The starting design is a 94-residue helical minibinder that lies against an Alteromonas protein containing an antirepressor Ant N-terminal domain.

Target sequence: MTEPTAKFKTIIEFHGMLLTVITYENTDYIPLKPIVEMLGLQWKSAREAAISGDNRELYGCCELKEPVFNSFDTLKGAKNTMFILLESCEMYLARVNTTRVRANGNETVADNLLALQKEWRKALHDYETKGIAFKASKGSDLVKLDKIKDPHIRAEYARDINERYGMNIPIGRQTVMDV

Starting design: SYKELVAAIAKRLRSKGLEVAVEALARFLASSPSSDAFRAPPPDDKSSAAQWFKKVLEVVDKSADHYSPDQQKVMVDQLIKAFRFAIFQEAEER

This is the structural model for those sequences.
Amino acid sequence: MTEPTAKFKTIIEFHGMLLTVITYENTDYIPLKPIVEMLGLQWKSAREAAISGDNRELYGCCELKEPVFNSFDTLKGAKNTMFILLESCEMYLARVNTTRVRANGNETVADNLLALQKEWRKALHDYETKGIAFKASKGSDLVKLDKIKDPHIRAEYARDINERYGMNIPIGRQTVMDV
Amino acid sequence: SYKELVAAIAKRLRSKGLEVAVEALARFLASSPSSDAFRAPPPDDKSSAAQWFKKVLEVVDKSADHYSPDQQKVMVDQLIKAFRFAIFQEAEER
């Protein structure tokens, strides 16, 4: 009998976390335990919650075999490891209770995660009401603003940036010359 | 060599102040002193291993620098797994 085996694909950075990505049946997965541990949560209870009820389907939970090594290049064997879909990473993190992360002494992680949850809350709302959502990034938005040539569009975009990030980029009619 | 590439990763982690991660990588490097991977030719720019190391360096550069010692151990475990997988898969493709 052939057990399902994960095939290594790459390593990624996701909001400060380093995560291995594997492929199984042309679908990308990430290991759940490192995410839980980076949040400072208890693995046993987090695993039980992730596979309970409809969460298993929502996250795409599956156990896949991972190689285990004795040394640099010596394969020891394999073990079953819990994975979730790569595309479910945001959904998993959005449903994490940041109060519990904070209570476990991980205040910076909790603050960063809450900020991401708020950003995704806005993105989801925009998708549902406007049919499109823009990924907000202070650095990216400032670069885009610098490239906008039309003064009215630039002013409206600057106003949105100011409201979103609490900035004071000049707006008004500065692009309309009296001279 | 792979040993030199792992040392480059450790240097990047040290520059971020992640000393627990650096120590764990040093232990990993010491655990395979005579492995064939250390004797293998350096990966060229087009090999999957070379591309993987380039990706790993980019990922480490972008990683957060506020990790606790326990979180640094988790991060290094992910790095070591990825490194071992890439070497194992490259060897199988030969």

The binder's fourth helix supplies much of the interface, running from target M38 past T20 to F8 and F69. Its third helix rests on the target strand around I11, while binder Y2, F28, F38 and F83 gather around F72 in a target loop. All structures and effects described here are predictions from models, with no experimental test behind them. The starting design serves as the current lead until a mutant improves on it.

## Mutant 1

What does R to Q at position 84, in the fourth helix, do?

Result: Predicted binding is essentially unchanged, and the current lead stays. Glutamine still touches target F69, adding contact with F72 and a hydrogen bond to the S71 backbone. Binder Y67 loses its bond to the target M17 backbone, perhaps offsetting those gains.

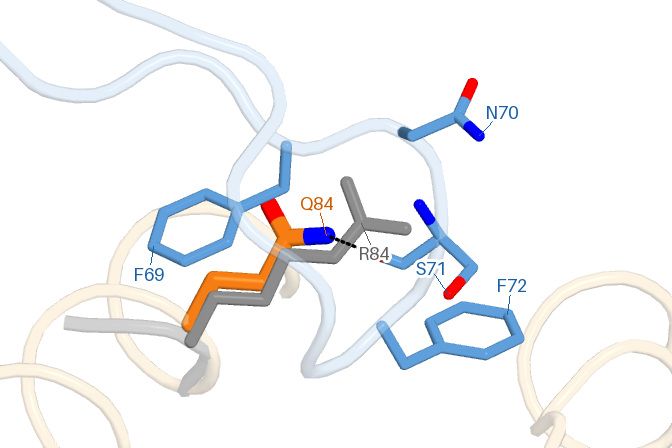
R to Q at position 84, with the old side chain gray, the new one orange and target F69, N70, S71 and F72 blue. These views use one predicted model apiece and draw its polar contacts as dashes; the text counts only contacts that most of the models share.

## Mutant 2

How much does Q to E at position 78, midway along that helix, matter?

Result: The swap is predicted to weaken binding greatly and is dropped. Glutamine touches target P34 and hydrogen-bonds to both backbone and side chain of target T20. Glutamate is similarly shaped but charged and lacks the amide donor; with no reliable modelled complex, the cause remains uncertain.

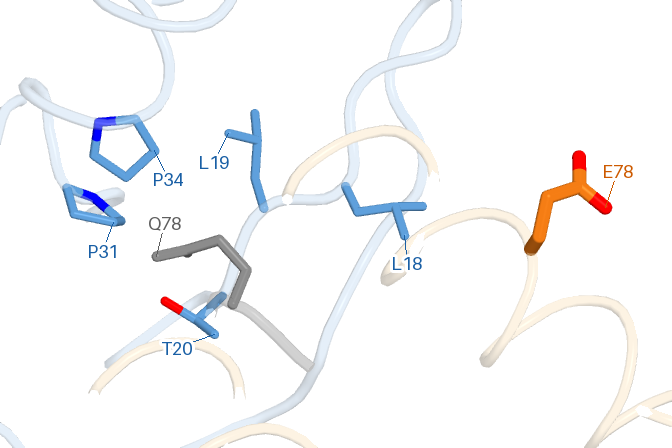
Q to E at position 78, overlaid on the earlier pose near target T20 and P34.

## Mutant 3

What follows from F to R at position 85, further along the fourth helix?

Result: Binding is predicted to weaken, so phenylalanine stays. Its ring lies against target F8, E66, P67 and F69. Arginine forms a salt bridge with E66 but leaves P67 and F69, suggesting that this patch values a broad nonpolar surface above a charge pair.

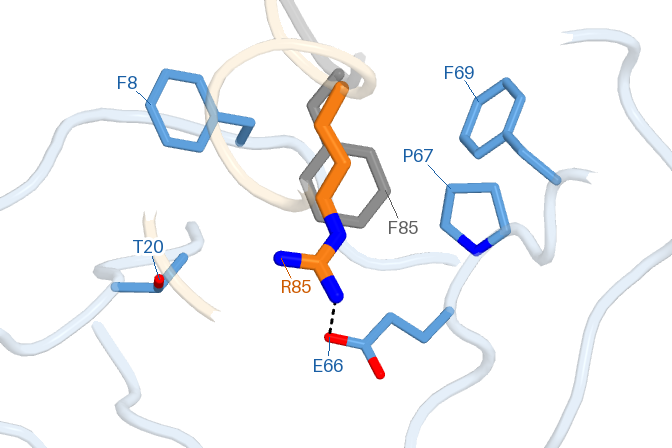
F to R at position 85, beside target F8, E66, P67 and F69.

## Mutant 4

How do F to M at position 28, F to V at position 38 and V to I at position 59 fare together?

Result: They are predicted to weaken binding and are set aside. Both phenylalanines touch target F72, and neither replacement does. In the third helix, isoleucine keeps most of valine's neighbours but loses target I11. Lost aromatic packing is a plausible cause, though no swap is isolated.

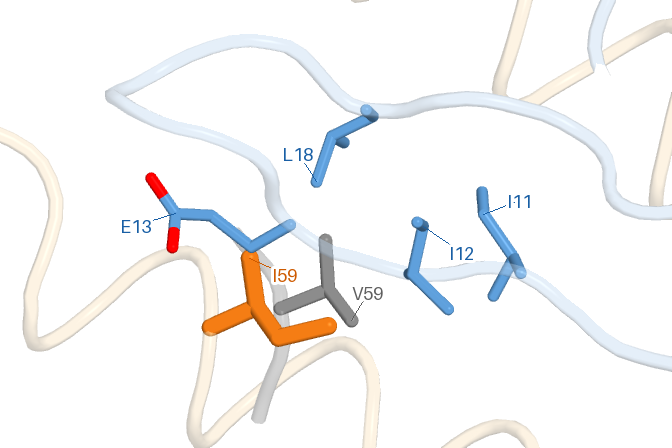
V to I at position 59, with target I11, I12, E13 and L18.

## Mutant 5

What about Q to W at position 71 with L to D at position 79, both in the fourth helix?

Result: This pair is predicted to weaken binding sharply and is discarded. In the current lead, Q71 hydrogen-bonds to the target M38 backbone and L79 rests on target I11 and L18. The mutant cannot be placed reliably. A charge against that greasy patch may be costly, as may tryptophan's bulk.

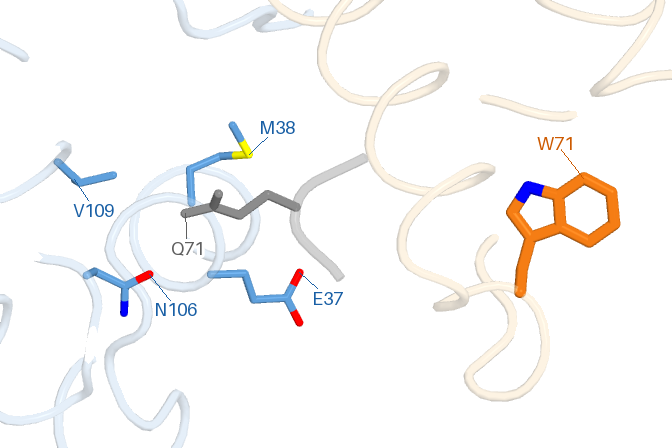
Q to W at position 71, overlaid on the earlier pose near target E37, M38 and V109.

## Mutant 6

Where do H to R at position 66, Q to E at position 78 and F to W at position 85 take the design?

Result: The combination is predicted to strengthen binding and becomes the current lead. Tryptophan gives up target F69 but keeps F8, E66 and P67 and reaches the target's A6, I22 and F83. Binder R66 loses histidine's contact with target T108, while E78 retains the bond to target T20's side chain but not its backbone.

The larger ring plausibly fills the patch better, though the credit cannot be divided. Notice that glutamate 78, so damaging alone, is accommodated in this company.

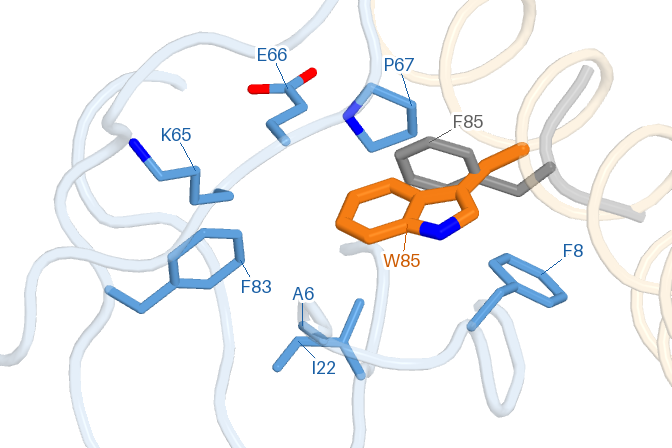
F to W at position 85, among target A6, F8, I22, P67 and F83.

## Mutant 7

What comes of Q to M at position 71 plus A to Q at position 82?

Result: The two fourth-helix swaps are predicted to weaken binding, and neither is kept. Methionine touches target M38 but cannot donate the bond to its backbone. Glutamine 82 keeps alanine's neighbours, target F8 and I11, and bonds to T20. The lost bond, or a larger polar group in a nonpolar spot, may outweigh that gain.

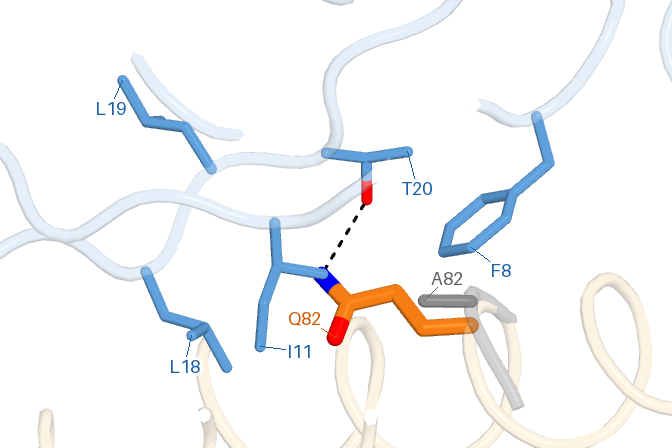
A to Q at position 82, near target F8, I11 and T20.

## Mutant 8

How does the fourth helix respond to V to A at position 74?

Result: This swap is predicted to weaken binding, so valine remains. Its branched side chain meets P34, E37 and M38 on a target helix, and alanine holds none of them, which probably explains the cost. Binder Y67 also loses its bond to the target G16 backbone.

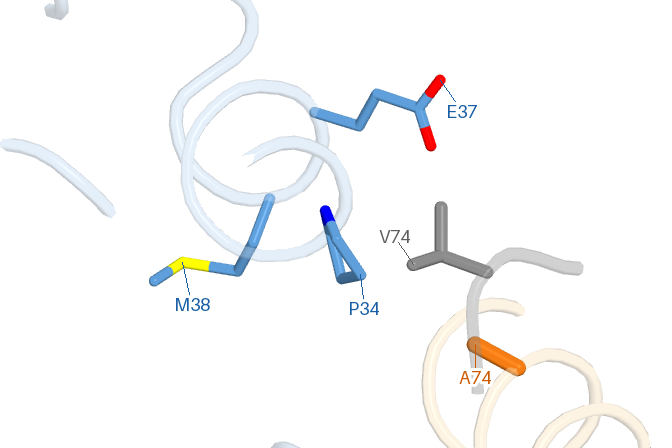
V to A at position 74, facing target P34, E37 and M38.

## Mutant 9

What happens in a binder loop with S to A at position 32 and P to I at position 33?

Result: Binding is predicted to hold about steady, and the current lead stands. Serine only grazes target S71 and D73, whereas alanine settles against F72. Isoleucine loses proline's contacts with target F72 and D73, so the changes may cancel.

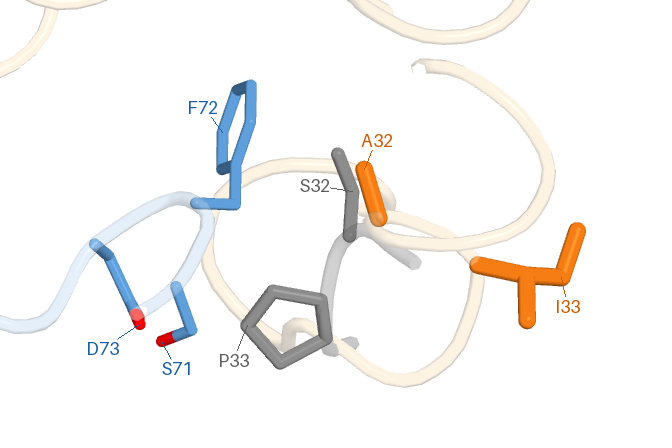
S to A at position 32 and P to I at position 33, beside target S71, F72 and D73.

## Mutant 10

What do V to Y at position 74, K to F at position 81 and A to W at position 86 bring to the fourth helix?

Result: Together they are predicted to weaken binding and are left behind. Tyrosine loses target P34, phenylalanine forfeits lysine's salt bridge with target E66, and tryptophan touches only target F8, as alanine does. Bonds to the target G16 and M38 backbones also vanish, despite a new salt bridge from binder E93 to target K7. The added bulk may disturb how the helix sits.

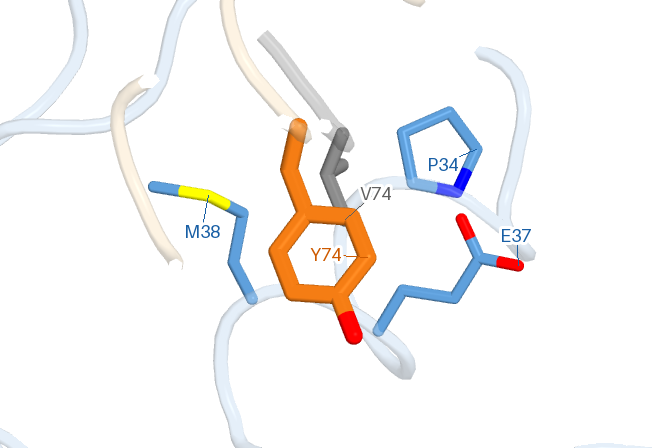
V to Y at position 74, with target P34, E37 and M38.

## Mutant 11

How does Y to W at position 67 combine with A to R at position 91?

Result: Binding is predicted to strengthen, making this mutant the current lead. In the loop before the fourth helix, tryptophan keeps the bond to target G16's backbone but loses tyrosine's packing against G16 and M38. Arginine, where alanine has no stable partner, pairs with target D73 in place of binder R84. Binder S35 also bonds to D73, and binder Y2 and F38 meet target F72, so a better grip on this loop may explain the gain.

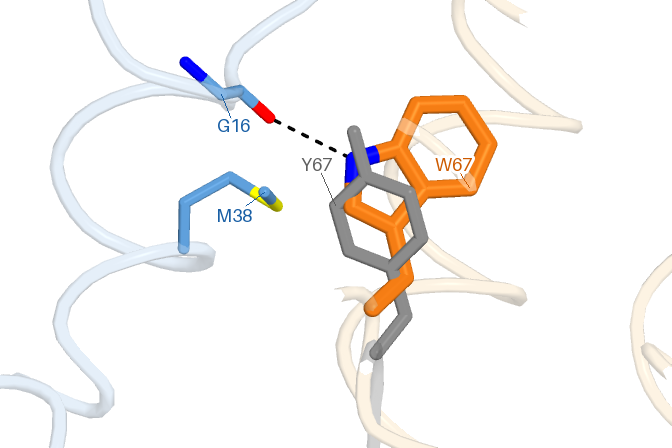
Y to W at position 67, near target G16 and M38.

## Mutant 12

What is the effect of A to S at position 37, E to K at position 78 and W to R at position 85?

Result: The trio is predicted to weaken binding severely and goes no further. It replaces residues touching target D73, T20 and the F8 patch, respectively, and yields no trustworthy complex. Arginine 85 is already unfavorable in mutant 3, and reversing the charge at 78 may add to the harm.

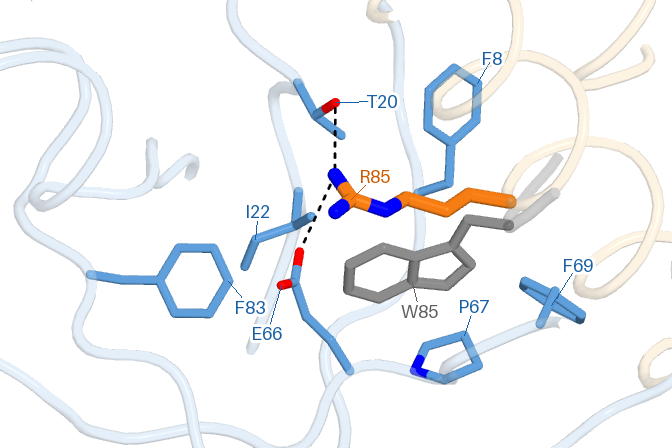
W to R at position 85, with target F8, I22, E66, P67 and F83.

## Mutant 13

Which way do F to E at position 38, S to N at position 63 and A to Y at position 86 move things?

Result: These swaps are predicted to weaken binding; the current lead is unchanged. Position 38 loses target F72, as do binder Y2 and F83. In the third helix, asparagine lacks serine's hydrogen bond to target E13, while tyrosine 86 finds nothing beyond target F8. Either loss could contribute.

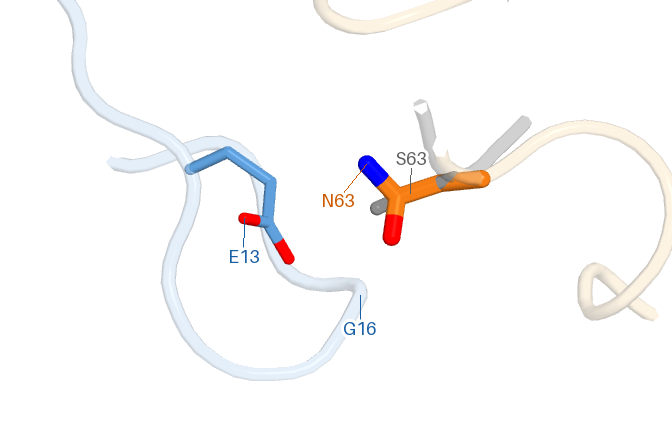
S to N at position 63, beside target E13 and G16.

## Mutant 14

What should we expect from F to L at position 38, M to N at position 75 and R to K at position 91?

Result: The mutant is predicted to weaken binding and is not adopted. Leucine leaves target F72, and lysine, despite its charge, misses arginine's salt bridge with target D73. Asparagine gains bonds to the target G16 and L18 backbones but loses methionine's contact with M38, and binder W67 releases G16. The new bonds apparently do not cover these losses.

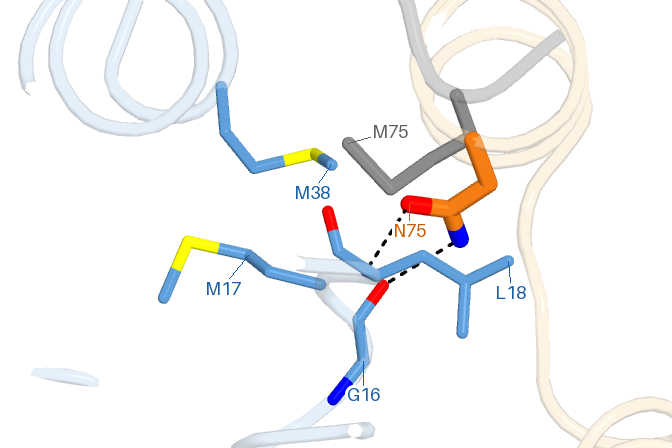
M to N at position 75, among target G16, M17, L18 and M38.

## Mutant 15

And what of A to G at position 37 with F to H at position 83?

Result: Binding is predicted to weaken, so both swaps are dropped. Glycine loses alanine's contact with target D73, and histidine loses phenylalanine's with target F72. Binder Y2 and F38 also leave F72, although other contacts form nearby. A more flexible loop and a more polar ring may loosen this cluster.

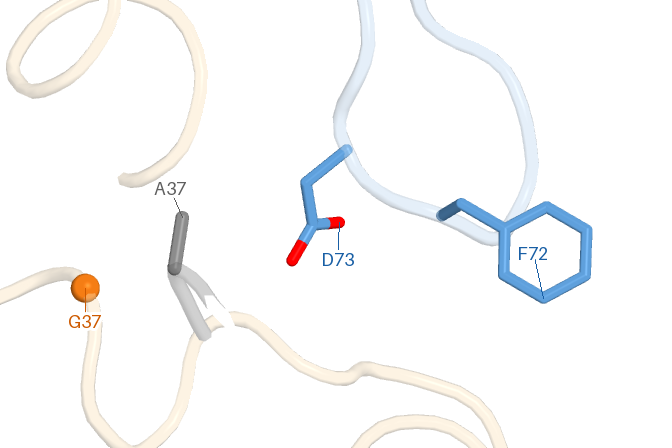
A to G at position 37, near target F72 and D73.

## Mutant 16

What does R to Q at position 84 do in the current lead?

Result: Here the swap is predicted to strengthen binding, and it is kept. Glutamine preserves contact with target F69 and adds a hydrogen bond to the S71 backbone, while binder S35 loses its bond to target D73. The same swap is neutral in mutant 1. With binder R91 now serving D73, glutamine may be more useful, but the contacts do not settle why.

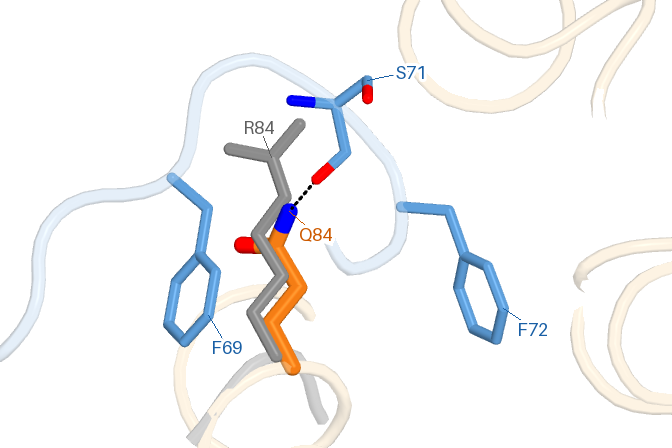
R to Q at position 84, with target F69, S71 and F72.

## The final design

The best design overall is mutant 16: SYKELVAAIAKRLRSKGLEVAVEALARFLASSPSSDAFRAPPPDDKSSAAQWFKKVLEVVDKSADRWSPDQQKVMVDELIKAFQWAIFQEREER

It carries R66, W67, E78, Q84, W85 and R91, which together are predicted to strengthen binding greatly over the start, with a confidently modelled interface.

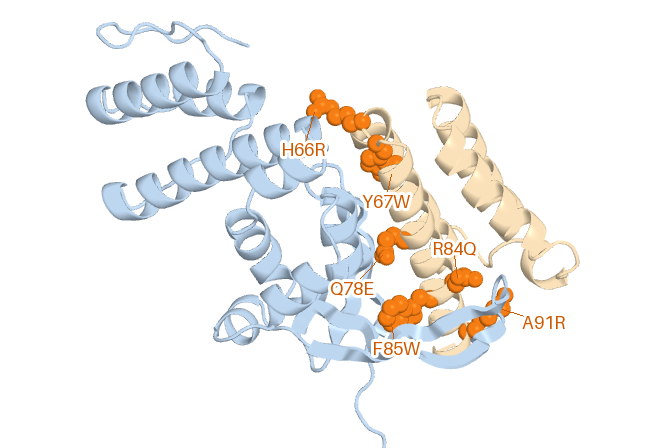
The final complex, with the target pale blue, the binder pale orange and side chains that differ from the start as orange spheres.

The predictions favor a binder anchored by its fourth helix, with a large aromatic at 85 for the target's F8 patch, valine at 74 and methionine at 75 against target M38, and small residues at 82 and 86. They also favor keeping binder phenylalanines 28, 38 and 83 around target F72. Many of these preferences rest on combined swaps and remain tentative.

Around that core, the favored polar groups have specific partners: binder W67, Q71 and Q84 bond to the target backbone, S63 and E78 to target E13 and T20, and K81 and R91 pair with target E66 and D73. The predictions argue against charge on the nonpolar patches, shrinking position 74, and trading packing for an extra polar bond. Swaps at 78 and 84 are best judged alongside the rest of the sequence, since their predicted effects change with it.